Target, a DUF6980 domain-containing protein from Eubacteriales: MMTFCCEDMKNNINTNCCEHNEKFQCSDSLIYYDLIFDEYGLIVHDGGNSYILIKFCPWCGAELPESKRDKWFEELEQLGYDSPYDKEIPQKYKSDKWYR

Starting design, an 88-residue minibinder: PKNELISLLNQLAKITLENGKPGLSKRIKRIIEKVKNAKDSDIEKLAKLANAVIVKMEWYMRPSKILEEKAQPVYLKVVEFYQKLLNQ

The target site combined a helix bearing Arg69, Asp70 and Phe73, a loop bearing Asp82, Pro84 and Tyr85, and a strand around Tyr51. All structures and binding outcomes here were computed, not measured.

## Step 1: Positions 27, 56, 60 and 62

The binder received asparagine in place of Arg27, arginine in place of Lys56, glutamine in place of Tyr60 and methionine in place of Arg62. The first three had touched target Phe73, and Arg62 had hydrogen-bonded to the target strand. Afterward, the binder showed a large loss in predicted affinity against the starting baseline. No reliable complex emerged, leaving the cause unresolved.

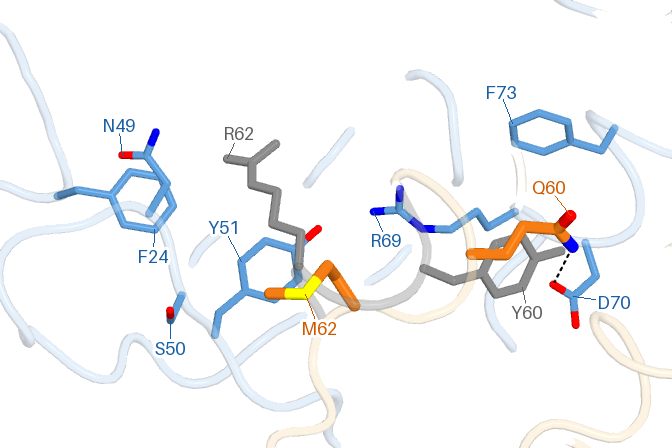
Methionine in place of Arg62 and glutamine in place of Tyr60 (old side chains gray, new orange), near target Tyr51 and Phe73 (blue). These views use one predicted model apiece and draw its polar contacts as dashes; the description keeps to bonds found in a majority of the models.

## Step 2: Positions 60 and 63

Glutamate went in place of Tyr60, which had hydrogen-bonded to target Asp70, and phenylalanine in place of Pro63, which had rested on target Tyr51, Leu53 and Arg69. Predicted binding weakened sharply. The binder's placement became uncertain, and repulsion from Asp70 may have contributed.

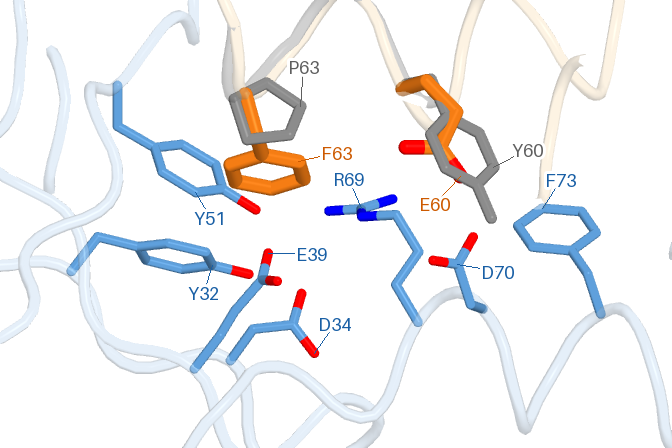
Phenylalanine in place of Pro63 and glutamate in place of Tyr60, overlaid on the earlier pose near target Tyr51 and Asp70.

## Step 3: Positions 27, 34, 49 and 60

This variant had isoleucine in place of Arg27, leucine in place of Lys34, phenylalanine in place of Leu49 and valine in place of Tyr60. The first two had formed salt bridges, Leu49 had grazed target Asp82, and Tyr60 had met the target helix. Its modelled binding was far inferior to the baseline's. It lacked a convincing pose, perhaps because nonpolar side chains suited the acidic surface poorly in this combination.

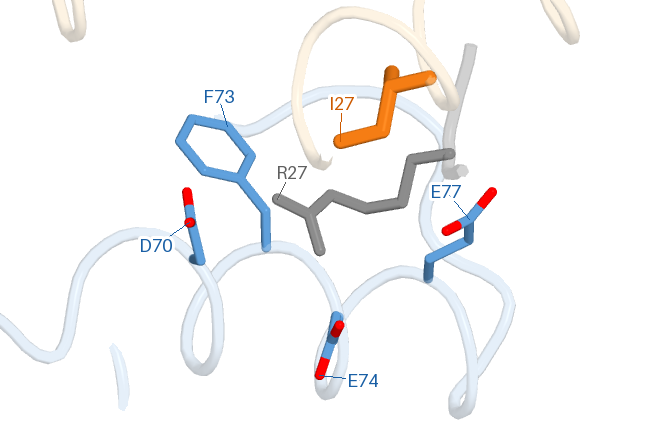
Isoleucine in place of Arg27, near target Asp70, Phe73 and Glu74.

## Step 4: Positions 34 and 52

Arginine went in place of Lys34 and isoleucine in place of Ala52, both of which had contacted target Asp82. The pair boosted predicted affinity and entered the baseline. Arg34 kept the salt bridge and Ile52 the packing. Arginine's broader charged group or isoleucine's bulk may have improved the fit.

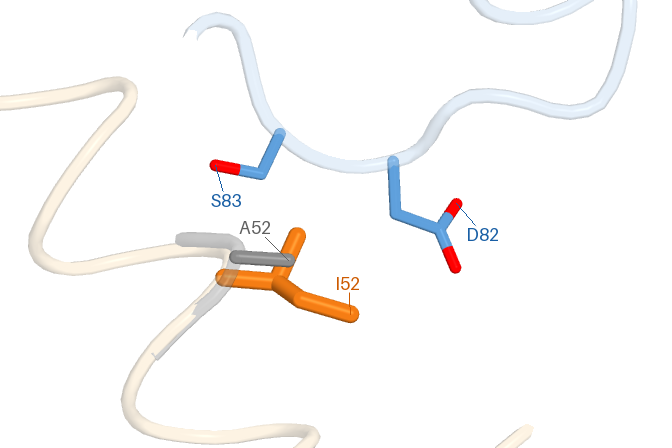
Isoleucine in place of Ala52, near target Asp82 and Ser83.

## Step 5: Positions 34 and 65

Valine stood in place of Arg34 and phenylalanine in place of Lys65, the salt-bridge partners of target Asp82 and Asp46, respectively. The modelled association deteriorated greatly. No dependable pose remained, plausibly because both charge pairs were gone.

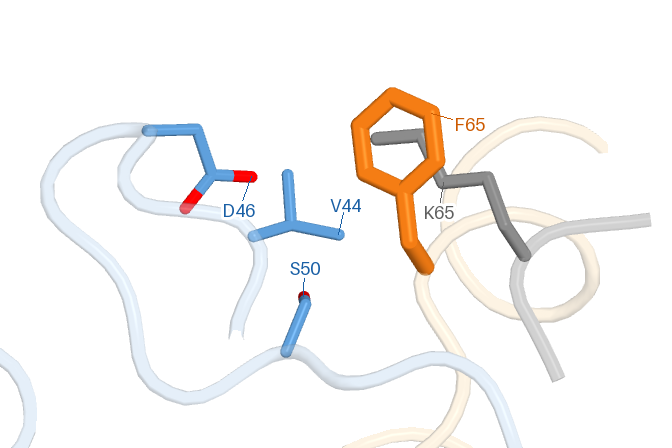
Phenylalanine in place of Lys65, near target Val44 and Asp46.

## Step 6: Positions 34 and 59

Asparagine went in place of Arg34, the partner of target Asp82, and glutamate in place of Trp59, which had nestled among target Phe37, Trp72, Phe73, Pro84 and Tyr85. The computed result was a large decrease in binding. Asn34 made no lasting contact. Glu59 formed a salt bridge with target Arg69, which apparently could not offset the lost aromatic packing and Asp82 pairing.

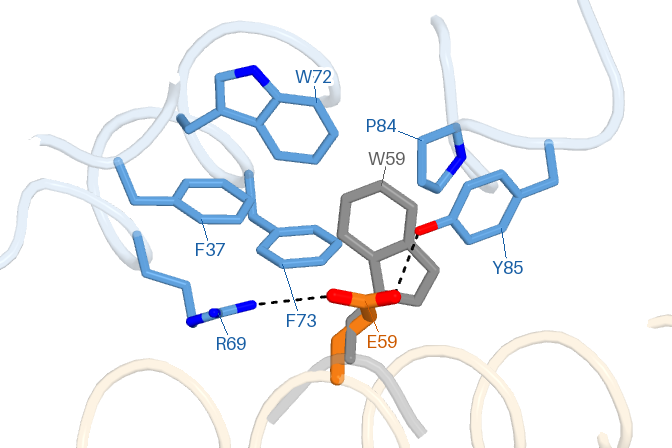
Glutamate in place of Trp59, near target Phe37, Arg69 and Trp72.

## Step 7: Position 27

Methionine went in place of Arg27, which had bonded to target Asp70 and lain against target Phe73 and Glu77. The binder showed a gain in predicted affinity and became the baseline. Met27 lay against Asp70 and Phe73 without a salt bridge, suggesting that a flexible nonpolar chain suited the ring's surroundings better.

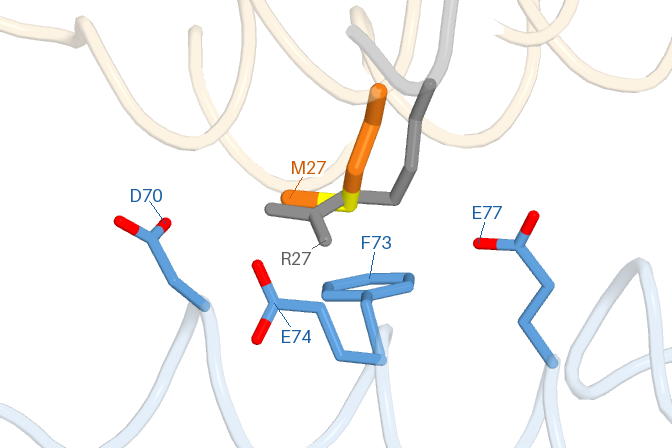
Methionine in place of Arg27, near target Asp70 and Phe73.

## Step 8: Positions 55, 56, 60 and 63

The changes were threonine in place of Val55, arginine in place of Lys56, methionine in place of Tyr60 and isoleucine in place of Pro63. On the target, Val55 had touched Pro84 and Tyr85, the next two Phe73, and Pro63 Tyr51. Predicted binding weakened greatly. Arg56 gained a salt bridge to target Asp70, but Met60 only brushed that residue, Thr55 left Pro84, and binder Met27 lost its packing. Those losses probably outweighed the new contacts.

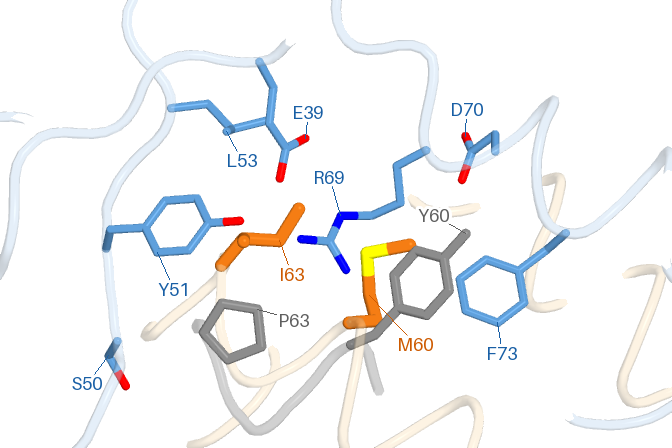
Isoleucine in place of Pro63 and methionine in place of Tyr60, near target Tyr51 and Asp70.

## Step 9: Positions 27, 30, 60 and 63

This variant carried isoleucine in place of Met27, threonine in place of Arg30, glutamine in place of Tyr60 and leucine in place of Pro63. Their target partners had included Phe73, Glu77, Asp70 and Tyr51, respectively. Set against the baseline, its computed binding was far inferior. Without a trustworthy pose, no single change could be blamed.

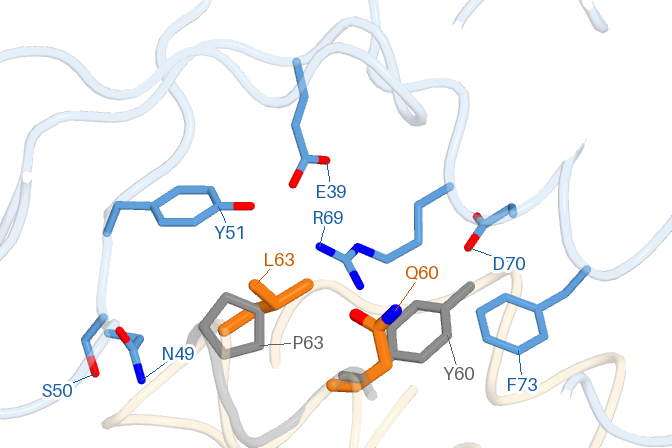
Leucine in place of Pro63 and glutamine in place of Tyr60, overlaid on the earlier pose near target Tyr51 and Asp70.

## Step 10: Position 24

Valine went in place of Leu24, which had only skimmed target Asp70. The change compromised predicted affinity. Val24 made the same marginal contact, so the interface offered little explanation, although valine generally suits helices less well than leucine.

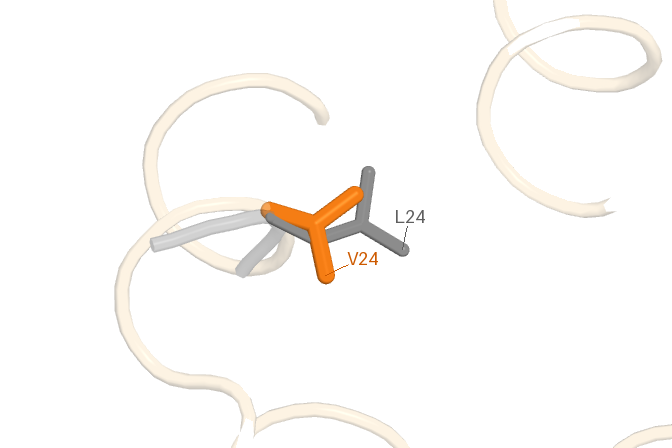
Valine in place of Leu24, with no target residue near enough to draw.

## Step 11: Position 52

Threonine went in place of Ile52, which had leaned on target Asp82. The modelled association seemed to hold, and the baseline kept isoleucine. Thr52 made the same contact, suggesting that this position did not require a large hydrophobic group.

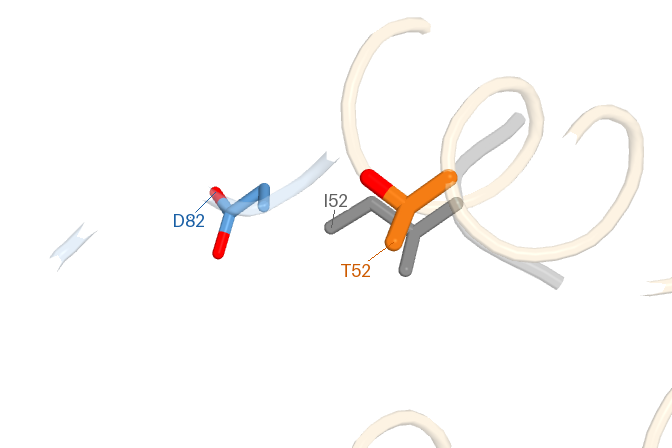
Threonine in place of Ile52, near target Asp82.

## Step 12: Positions 48, 55, 60 and 63

The binder received tryptophan in place of Lys48, glutamine in place of Val55, arginine in place of Tyr60 and serine in place of Pro63. Lys48 had grazed target Asp82, while the others had met the target's loop, helix and strand, respectively. The prediction was a steep decrease in binding. No credible pose was found, possibly because three patches were disturbed together.

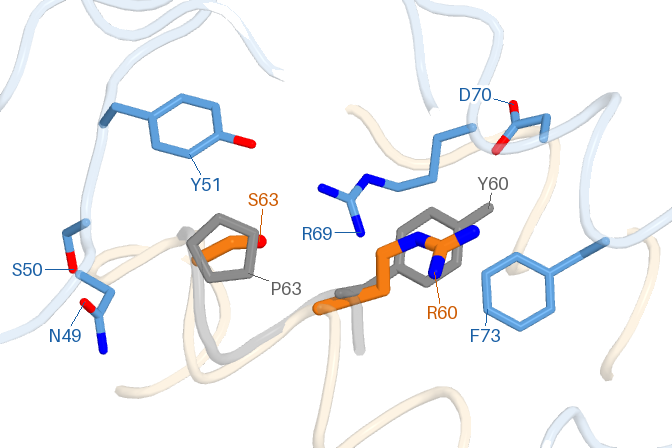
Arginine in place of Tyr60 and serine in place of Pro63, overlaid on the earlier pose near target Tyr51 and Arg69.

## Step 13: Positions 21 and 34

Glutamine went in place of Lys21, which had brushed target Leu53, and leucine in place of Arg34, which had paired with target Asp82. The binder showed a loss in predicted affinity. Gln21 scarcely reached target Asp70, and Leu34 had no stable partner. Losing the Arg34 salt bridge was a likely cause, even though binder Lys48 now paired with Asp82.

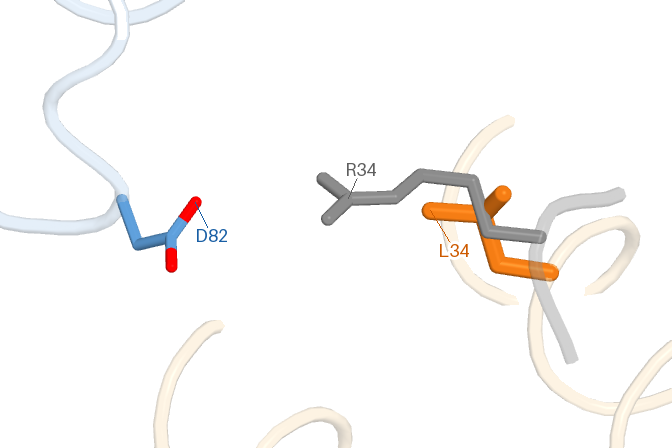
Leucine in place of Arg34, near target Asp82.

## Step 14: Position 60

Arginine went in place of Tyr60, which had lain against target Arg69 and Phe73 and hydrogen-bonded to target Asp70. Predicted binding weakened sharply, and the binder could not be placed reliably. This single change isolated the tyrosine, whose ring and hydroxyl probably supplied a combination of packing and bonding that none of its replacements matched.

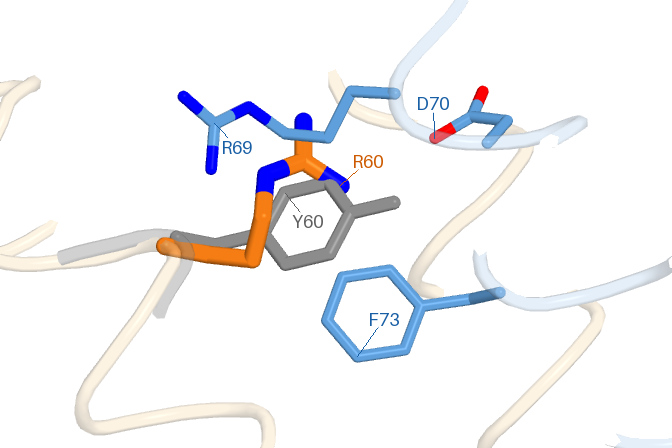
Arginine in place of Tyr60, overlaid on the earlier pose near target Arg69, Asp70 and Phe73.

## Step 15: Positions 23, 34, 51 and 59

This variant had alanine in place of Gly23, lysine in place of Arg34, aspartate in place of Asn51 and tyrosine in place of Trp59. Gly23 had skimmed target Asp70, Arg34 had paired with target Asp82, Asn51 had lacked a steady partner, and Trp59 had occupied the target's aromatic pocket. Modelled binding was about level with the baseline, which stayed unchanged. Ala23 pressed against Asp70, Lys34 kept the salt bridge, and Asp51 remained unengaged. Tyr59 retained most pocket contacts, suggesting that another aromatic ring could serve.

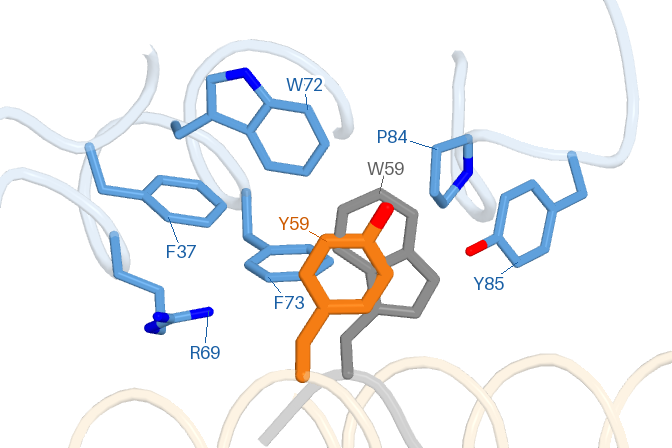
Tyrosine in place of Trp59, near target Phe37, Trp72 and Phe73.

## Step 16: Positions 23, 43, 51 and 82

The binder received alanine in place of Gly23, lysine in place of Ile43, aspartate in place of Asn51 and lysine in place of Tyr82. Only Gly23 had kept even slight contact, with target Asp70. The set boosted predicted affinity and became the baseline. Ala23 rested on Asp70, binder Arg62 regained backbone hydrogen bonds to target Asn49 and Tyr51, and the other new residues made no lasting contact. Closer packing or steadier helices may have helped, but no change was tested alone.

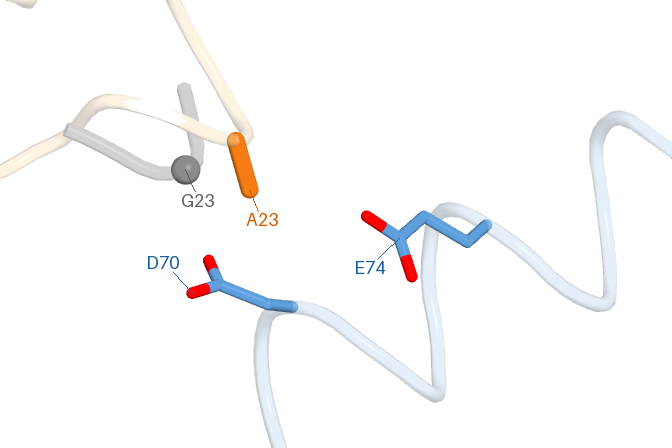
Alanine in place of Gly23, near target Asp70 and Glu74.

## The resulting design

The best design came from step 16 and was predicted to bind far better than the start. It had acquired Ala23, Met27, Arg34, Lys43, Asp51, Ile52 and Lys82.

Final sequence: PKNELISLLNQLAKITLENGKPALSKMIKRIIERVKNAKDSDKEKLAKLADIVIVKMEWYMRPSKILEEKAQPVYLKVVEFKQKLLNQ

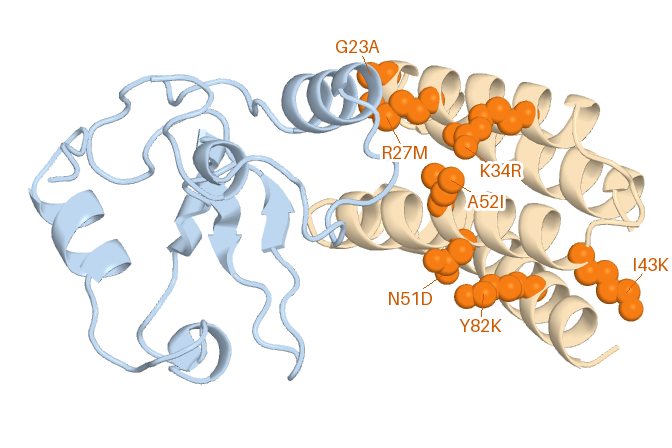
The final complex, with the target pale blue, the binder pale orange and the changed side chains as orange spheres.

The predictions favored an aromatic center on the binder: Tyr60 against target Arg69, Asp70 and Phe73, and tryptophan, or perhaps tyrosine, at position 59 in the neighboring pocket. Around it, they favored methionine at 27 against target Phe73, a positive side chain at 34 for target Asp82, and leucine over valine at 24. Position 52 accepted isoleucine or threonine, while alanine at 23 was supported only alongside other changes. The best design also kept binder Val55, Lys56, Arg62 and Pro63 for packing and Arg30 and Lys65 for salt bridges, though none was varied alone.

The predictions argued against replacing Tyr60, since every variant lacking it fared far worse. Variants with glutamate at 59 or an uncharged residue at 34 also lost ground, though always in combination with other changes.